Interviewer: The target is the DUF7336 domain-containing protein from Lysobacter, and the binder is a nanobody.
Target sequence: MSKVFILHHLHVVPGGDEDVKLLGVYNSDSRAREAVARFNKQLGFRDLPGIVAPGSETVEGFHITEYELDEDVQGWADGYVSG
Starting binder, the first running best: QVQLVESGGGLVQAGGSLRLSCAASGRTSRPINMAWFRQAPGKEREFVAAVDRFGPIRYADSVKGRFTISRDNAKNTVFLQMNSLKPEDTAVYYCAAAYYSPTDYRPEDFDYWGQGTQVTVSS

Predicted complex (target, then binder):
Amino acid sequence: MSKVFILHHLHVVPGGDEDVKLLGVYNSDSRAREAVARFNKQLGFRDLPGIVAPGSETVEGFHITEYELDEDVQGWADGYVSG
Amino acid sequence: QVQLVESGGGLVQAGGSLRLSCAASGRTSRPINMAWFRQAPGKEREFVAAVDRFGPIRYADSVKGRFTISRDNAKNTVFLQMNSLKPEDTAVYYCAAAYYSPTDYRPEDFDYWGQGTQVTVSS
Repeated sequence: MSKVFILHHLHVVPGGDEDVKLLGVYNSDSRAREAVARFNKQLGFRDLPGIVAPGSETVEGFHITEYELDEDVQGWADGYVSG
Repeated sequence: QVQLVESGGGLVQAGGSLRLSCAASGRTSRPINMAWFRQAPGKEREFVAAVDRFGPIRYADSVKGRFTISRDNAKNTVFLQMNSLKPEDTAVYYCAAAYYSPTDYRPEDFDYWGQGTQVTVSS
């Protein structure tokens, strides 16, 4: 099974709300990191240019996560949305 | 400076159920990942389940189909519903949190830990 790497950017705005952007889906960790290098020069991203990793003092910045291609995400019992 | 407080542990007979809760406090930012680990006497702390803001929910193979992790988005609280409990599930269960998305679910990949709650499953 092929793995995919999803790139998000998280910015915590005044008041504590989170501004989260999905930036892309890549077929390797290295391609996701190349994308970070492109985004972290742009306005709105360059002030928070790091990939968040162990030892980071903040959640703000780039997040790379790994999924299996063509695999259902586990943990859902049904399709209900409840409040 | 995050504090994690577990609750819901106890003694239960095999085949029974328990629901663990873990509340995170002390920071305005929510953890990216919250997880449950467990440690039986004489064994190393092992991964049980995790929920991630951006990544998939993860379970250890030994608990898939029996345990369900969930997260209350309104509060920084994670739950572990444990069904069909076996004596082998007896352990201290620890809540853990990270402010990033772990790739490997080893204890050293988590920055914050609760004090643990005992789960004892009798035969």

Designer: Structures and outcomes alike are computed, not measured: each verdict is a prediction of binding read from a model's score for the interface. Residues are numbered straight along each chain.

Interviewer: Round one. How does F54H alter the way the binder recognises the target?

Designer: Predicted recognition worsens by a large margin, so the starting design stays the running best. F54, in CDR2, sits among the target's H8, L10, V20, H63 and T65, while its backbone hydrogen-bonds to Y67. With H54 the model finds no settled placement. Histidine is more polar than phenylalanine, which probably suits this largely greasy pocket less well.

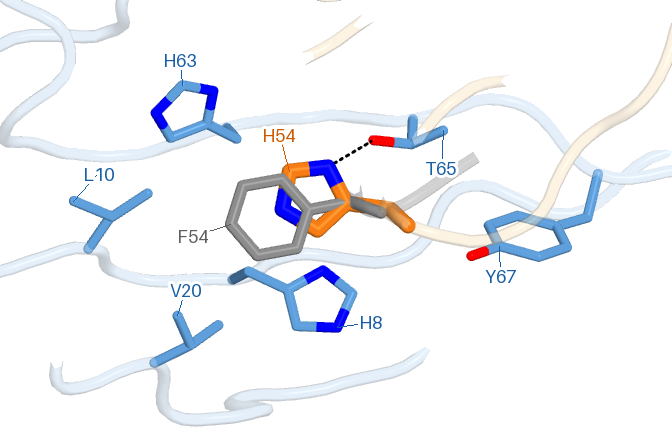
F54H beside the target's H8, L10, V20, H63, T65 and Y67 (old side chain gray, new one orange, target blue). Only one of the repeated predictions is pictured each time, with dashes for its possible hydrogen bonds; some don't hold up in repeat predictions, and the text doesn't count them.

Interviewer: Is the interaction with the target likely to be reinforced by S29R, G55L and Y99D together?

Designer: No, it is likely undermined, and badly; the running best stands. S29, in CDR1, only grazes the target's V12 and V59. In CDR2, G55 offers a backbone hydrogen bond to Y67, and in CDR3, Y99 rests against V59. The model can't place the triple variant with confidence. A charged aspartate is plausibly a poor partner for V59, but the round can't separate the three substitutions.

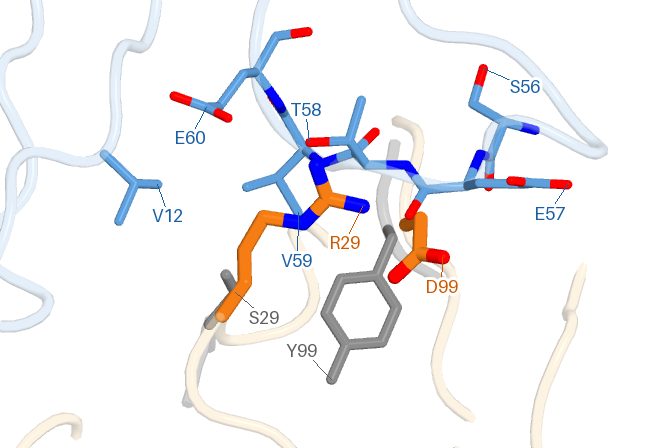
S29R and Y99D, laid onto the earlier pose, near the target's V12, S56, E57, T58, V59 and E60.

Interviewer: quick q: does F54Y make the binder bind the target better?

Designer: No, it is predicted to bind far worse, and F54 stays. Tyrosine keeps the aromatic ring and adds one hydroxyl, yet the confident placement against H8, L10, V20, H63 and T65 is gone. The likely reason is that this pocket has little tolerance for the extra polar group.

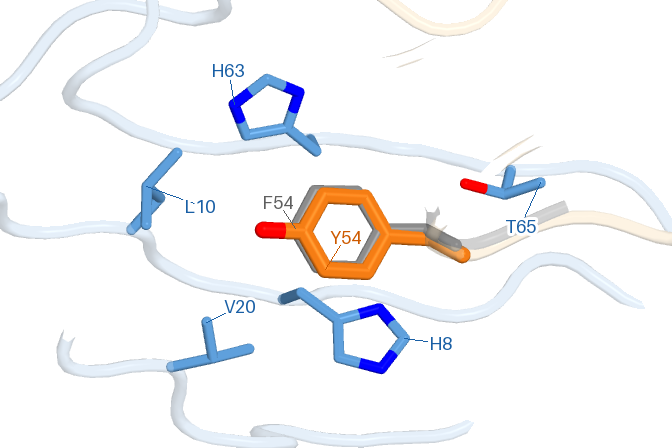
F54Y beside the target's H8, L10, V20, H63 and T65.

Interviewer: Statement: R53M with Y100F would impair recognition of the target. True?

Designer: True, the model expects recognition to be impaired, so neither substitution is kept. R53, in CDR2, forms a salt bridge with the target's E18; M53 can't, and leans on V59 and H63 instead. In CDR3, F100 keeps A53 and P54 but loses V52. The binder also shifts, costing I32 its contacts with V59 and H63. Losing the charge pair may matter, though the two substitutions remain entangled.

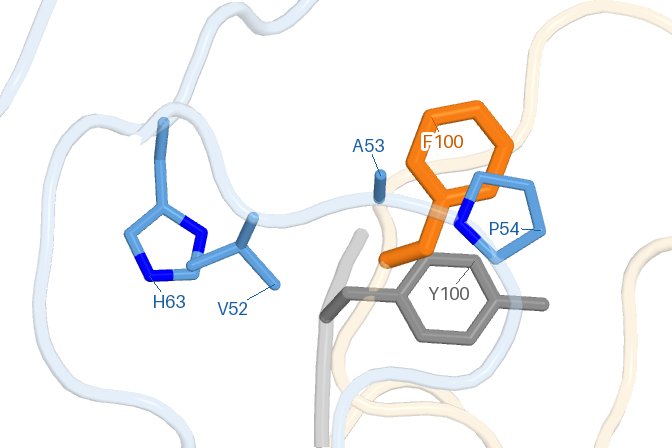
Y100F beside the target's V52, A53, P54 and H63.

Interviewer: Is the binding of the binder to the target lower or higher after I57M and Y99N?

Designer: Higher, by prediction, and the pair is carried forward as the running best. In CDR2, I57 touches the target's G75; the longer M57 reaches W76 as well. In CDR3, Y99 touches only V59, whereas N99 hydrogen-bonds to the backbone of S56 and also meets T58 and V59. A small polar side chain seems to suit that exposed backbone, but the gain belongs to the pair.

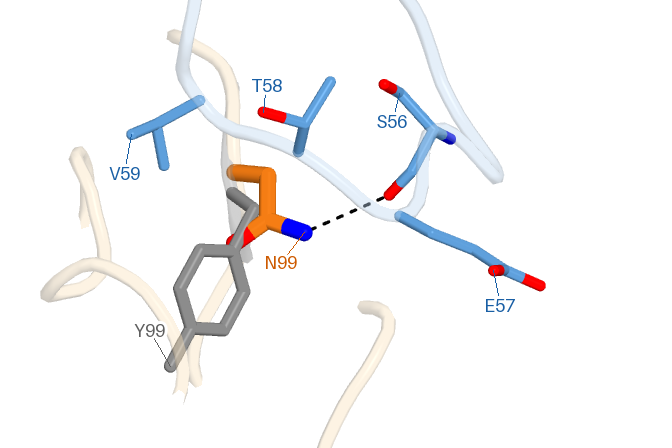
Y99N beside the target's S56, E57, T58 and V59.

Interviewer: Before I put I32L, Y100F and D111S on the order sheet, tell me: do they hurt binding to the target?

Designer: Yes, predicted binding suffers, and all three are dropped. I32, in CDR1, nestles against the target's V59 and H63; L32 only brushes V59. F100 keeps the same three neighbours, V52, A53 and P54. In CDR3, D111 hydrogen-bonds to the backbone of G55, a bond the shorter S111 doesn't make. F54 also loses L10 and V20 as the pose moves. The blame can't be divided.

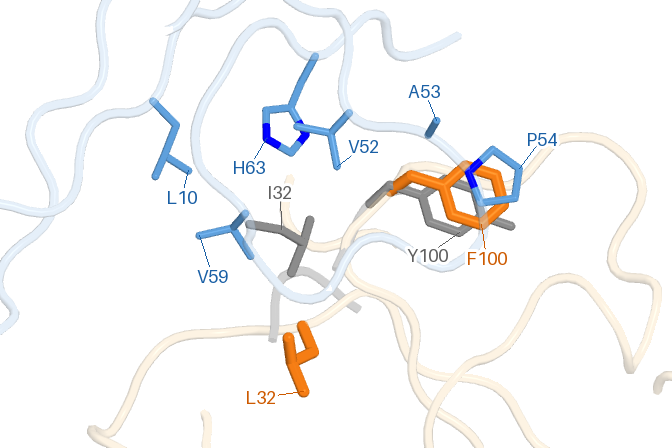
I32L and Y100F beside the target's L10, V52, A53, P54, V59 and H63.

Interviewer: How do F54T, S101T and T103Y alter the way the binder recognises the target?

Designer: Recognition is predicted to worsen greatly, so the running best is unchanged. F54 fills the pocket around H8, L10, V20, H63 and T65, while S101 and T103, both in CDR3, lie lightly against the target's T65 and E66. No reliable placement emerges for the variant. Threonine is much smaller than phenylalanine and probably leaves the pocket underfilled, though the other two substitutions may contribute.

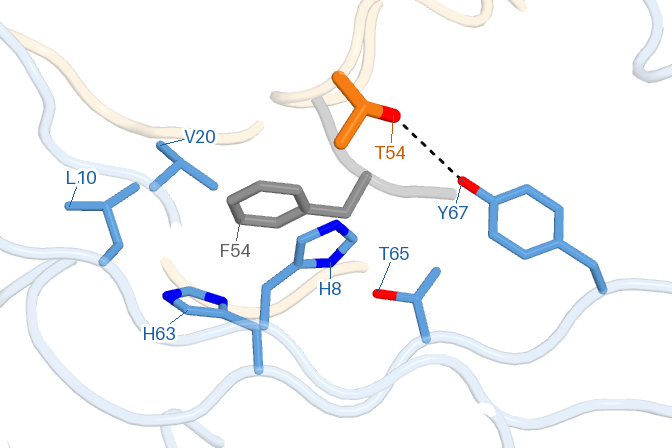
F54T beside the target's H8, L10, V20, H63, T65 and Y67.

Interviewer: Is the interaction with the target likely to be reinforced by R58Y?

Designer: No, likely undermined, and heavily, so R58 stays. This CDR2 arginine has only light contact with the target's E66, yet the model loses its confident placement without it. Tyrosine gives up a positive charge near an acidic residue, which may be part of the cause; so slight a contact doesn't explain so large a drop.

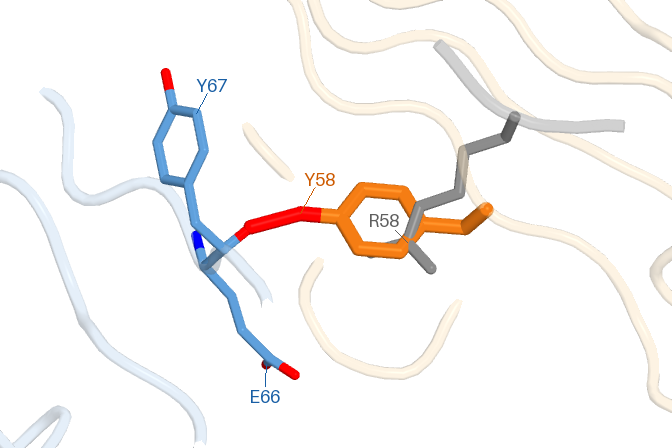
R58Y beside the target's E66 and Y67.

Interviewer: quick q: does T103R make the binder bind the target better?

Designer: Yes, predicted binding goes up, and R103 joins the running best. T103 merely skims the target's E66. R103 lies against F5 and forms a salt bridge with D29, while the backbone hydrogen bond from G55 to Y67 drops out. The new charge pair is the likely source of the gain, and here a single substitution earns it.

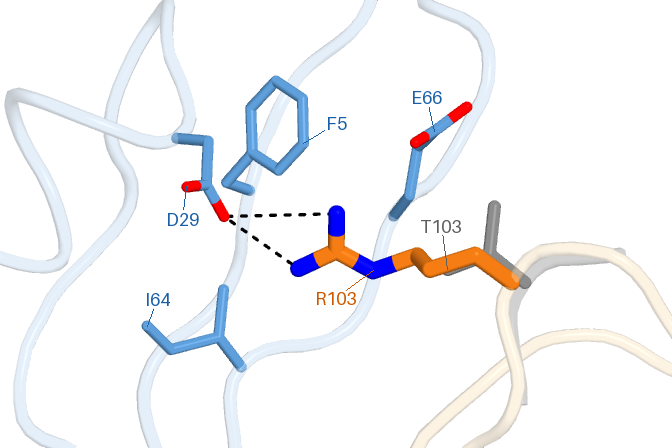
T103R beside the target's F5, D29, I64 and E66.

Interviewer: Statement: P56V with M57L would impair recognition of the target. True?

Designer: True, the prediction is a severe impairment, and both CDR2 substitutions are discarded. P56 rests on the target's Y67 and V73, and M57 on G75 and W76. The model can't settle the variant. Both replacements are still greasy, so polarity doesn't account for the result, and nothing shows which one does the harm.

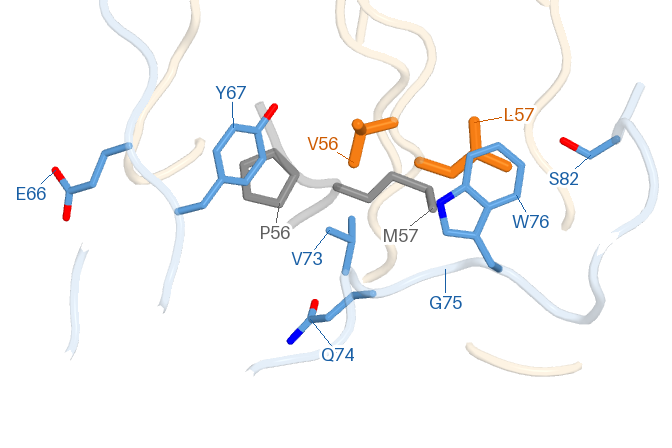
P56V and M57L beside the target's E66, Y67, V73, Q74, G75, W76 and S82.

Interviewer: Is the binding of the binder to the target lower or higher after I32Y?

Designer: Much lower, by prediction, so I32 remains. Y32 keeps H63 and gains a hydrogen bond to the target's T65, but loses V59. Nearby, F54 gives up L10, H63 and T65. The larger side chain probably crowds F54, and the new hydrogen bond doesn't make up for that.

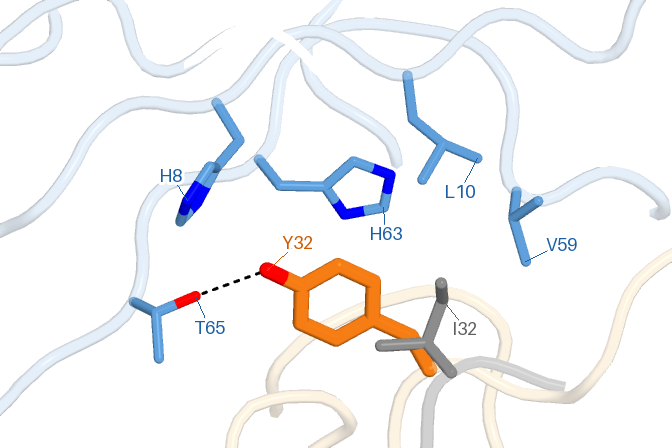
I32Y beside the target's H8, L10, V59, H63 and T65.

Interviewer: Before I put M57V, Y59S and R103N on the order sheet, tell me: do they hurt binding to the target?

Designer: Yes, binding is expected to suffer, and the running best holds. V57 trades the target's G75 and W76 for Q74, and S59 loses a faint touch on G75. N103 keeps neither F5 nor the salt bridge with D29; having no charge, it can't replace that bridge. This fits the gain from T103R, but three substitutions changed at once.

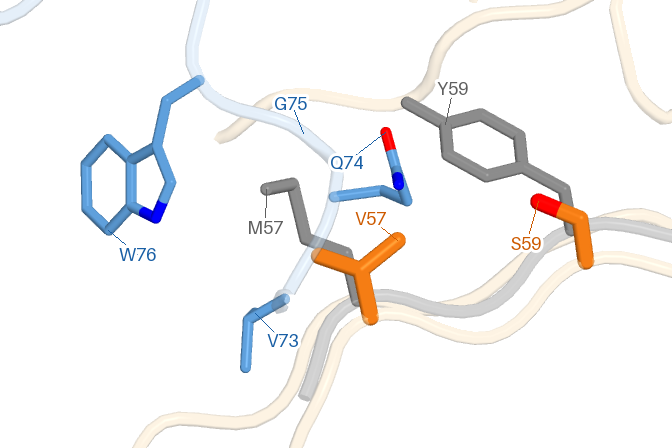
M57V and Y59S beside the target's V73, Q74, G75 and W76.

Interviewer: How does S29G alter the way the binder recognises the target?

Designer: Predicted recognition worsens, so S29 stays. Its light touch on the target's V12 and V59 disappears, and the whole pose shifts: I32 leaves V59 and H63, and F54 leaves L10. S101 gains a hydrogen bond to T65, without rescuing the result. The contacts show what is lost, but not why so small a change sets it off.

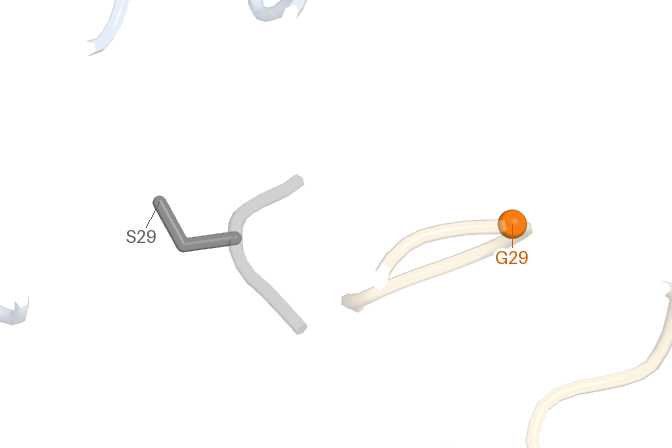
S29G, with the old binder laid onto the new pose; no target residue lies close enough to be drawn.

Interviewer: Is the interaction with the target likely to be reinforced by G55W?

Designer: No, likely undermined by a wide margin; G55 is retained. W55 does gain contact with the target's Y67 and V73, but F54 loses L10 and R103 loses F5. So bulky a side chain probably pushes its neighbours out of place.

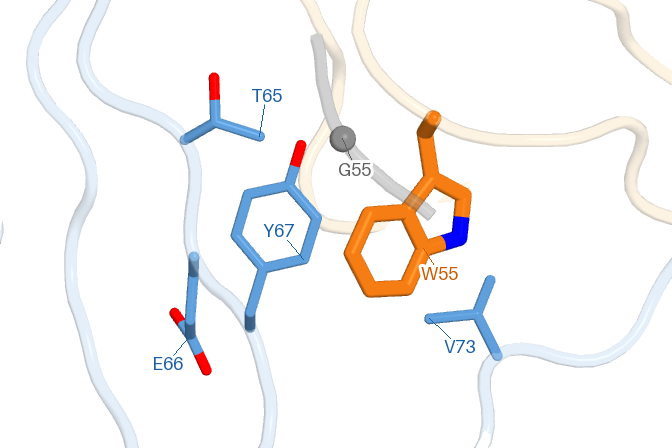
G55W beside the target's T65, E66, Y67 and V73.

Interviewer: quick q: do R30S and Y100N make the binder bind the target better?

Designer: No, the pair is predicted to bind far worse, and the running best stays. In CDR1, S30 hydrogen-bonds to the target's E18, which R30 only lightly touches here. N100 still meets V52, A53 and P54. Elsewhere, I32 loses V59 and H63, and F54 loses L10. Asparagine is a less greasy partner for that patch than tyrosine, but the pair hides which substitution matters.

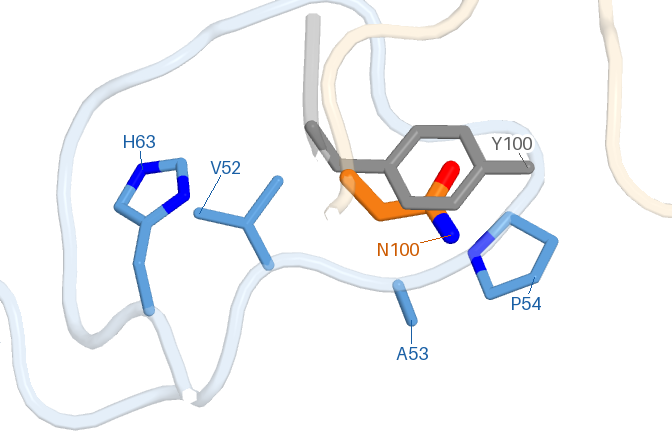
Y100N beside the target's V52, A53, P54 and H63.

Interviewer: Statement: F54Q, P56L and D111T would impair recognition of the target. True?

Designer: True, and the predicted impairment is large, so none is kept. Q54 leaves the pocket and only grazes the target's Y67, V73 and W76. L56 keeps Y67 but not V73, and T111 no longer hydrogen-bonds to the backbone of G55. Polar glutamine is probably a poor fit for the pocket, though the blame is shared three ways.

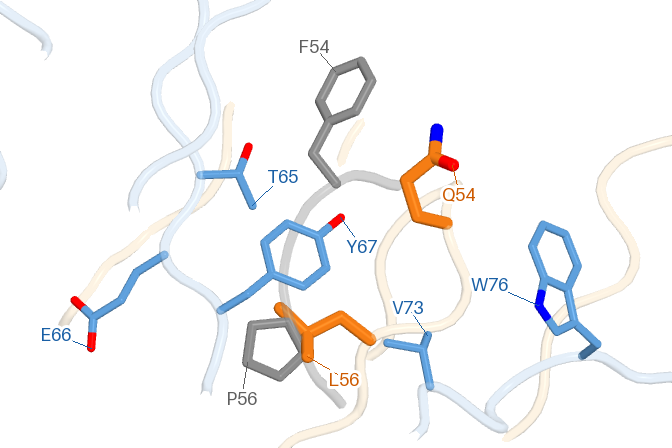
F54Q and P56L, with the old binder laid onto the new pose, near the target's T65, E66, Y67, V73 and W76.

Interviewer: Is the binding of the binder to the target lower or higher after N99D?

Designer: Far lower, by prediction, so N99 stays. D99 still touches the target's V59 but loses T58 and the hydrogen bond to the backbone of S56. The pose shifts, and I32 and F54 lose contacts too. The side chains are nearly the same size, so the added negative charge is the likely culprit.

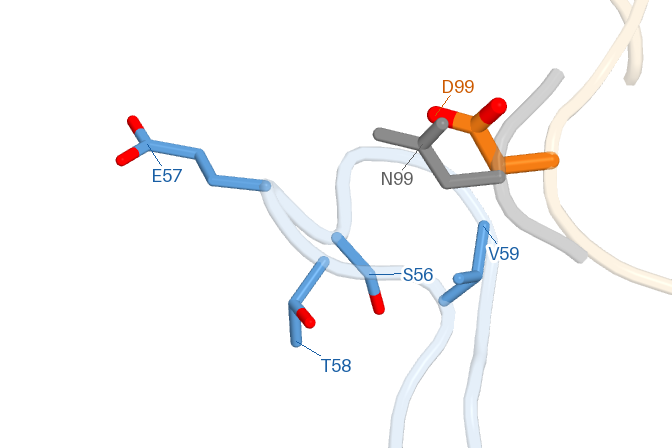
N99D beside the target's S56, E57, T58 and V59.

Interviewer: Before I put S29D on the order sheet, tell me: does it hurt binding to the target?

Designer: Yes, predicted binding suffers, and serine stays. D29 makes no lasting contact with the target. R30 picks up V12 and E18, but I32 loses V59 and H63, and F54 loses L10, the same losses as with S29G. Since glycine carries no charge, charge alone can't explain both results.

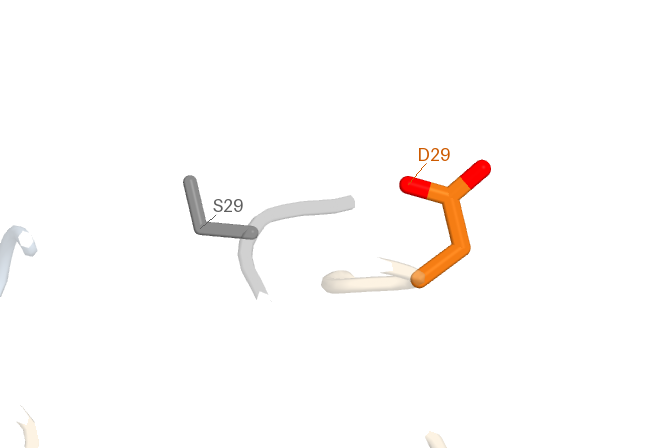
S29D, with the old binder laid onto the new pose; no target residue lies close enough to be drawn.

Interviewer: How do D52N, R53F and Y105F alter the way the binder recognises the target?

Designer: Recognition is predicted to improve, and all three are carried forward. F53 swaps a salt bridge with the target's E18 for contact with L10, E18 and V20, while R30 takes up the salt bridge. N52 stays in light contact, and F105 touches nothing steadily. An aromatic ring probably suits L10 and V20, but the gain belongs to the trio.

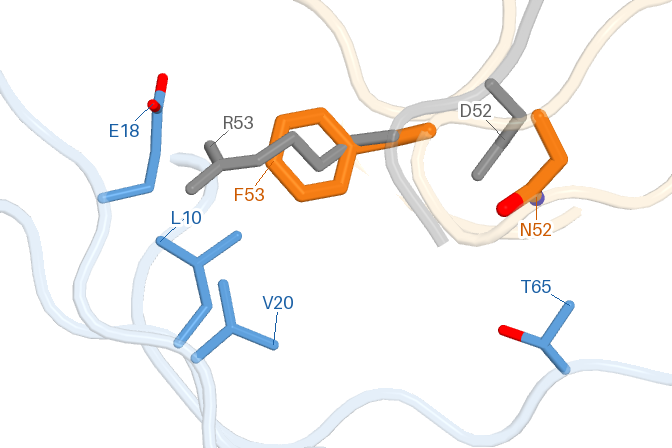
R53F and D52N beside the target's L10, E18, V20 and T65.

Interviewer: So which design finishes best?

Designer: This last one, predicted to bind far better than the start. It carries I57M, Y99N, T103R, D52N, R53F and Y105F.
Final binder: QVQLVESGGGLVQAGGSLRLSCAASGRTSRPINMAWFRQAPGKEREFVAAVNFFGPMRYADSVKGRFTISRDNAKNTVFLQMNSLKPEDTAVYYCAAANYSPRDFRPEDFDYWGQGTQVTVSS

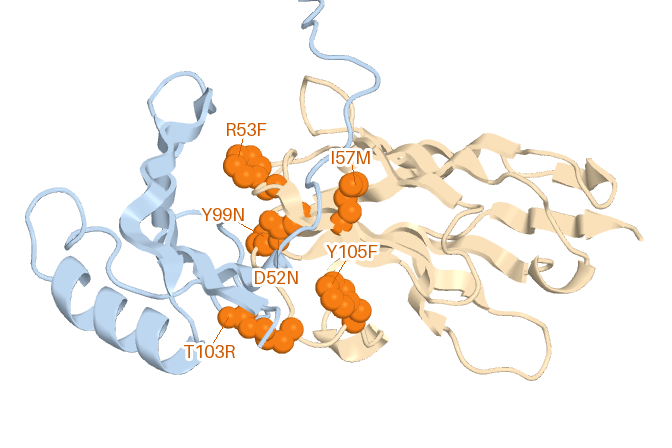
The whole final complex, target pale blue and binder pale orange, with the side chains that differ from the start as orange spheres.

Interviewer: What does this target want from a binder?

Designer: The predictions favor a greasy core with polar and charged contacts around it. Position 54 wants phenylalanine: tyrosine and histidine each fail alone, and threonine and glutamine fail in company. Position 32 favors isoleucine against V59 and H63; tyrosine fails alone, and leucine fails alongside other changes.

Around that core, arginine at 103 has the clearest support, pairing with D29. Asparagine at 99 reaches the backbone of S56, and aspartate there is harmful. R30 can pair with E18, which seems to free position 53 for phenylalanine, though that rests on a combined round. D111 bonds to the backbone of G55, and Y100 covers V52, A53 and P54; their replacements were tried only in combinations, so their own worth is less certain.

Avoid bulk at G55, keep R58, and leave S29 alone, even though its contacts don't explain why it matters. At 56 and 57, proline and methionine are the safer choices, again on combined evidence.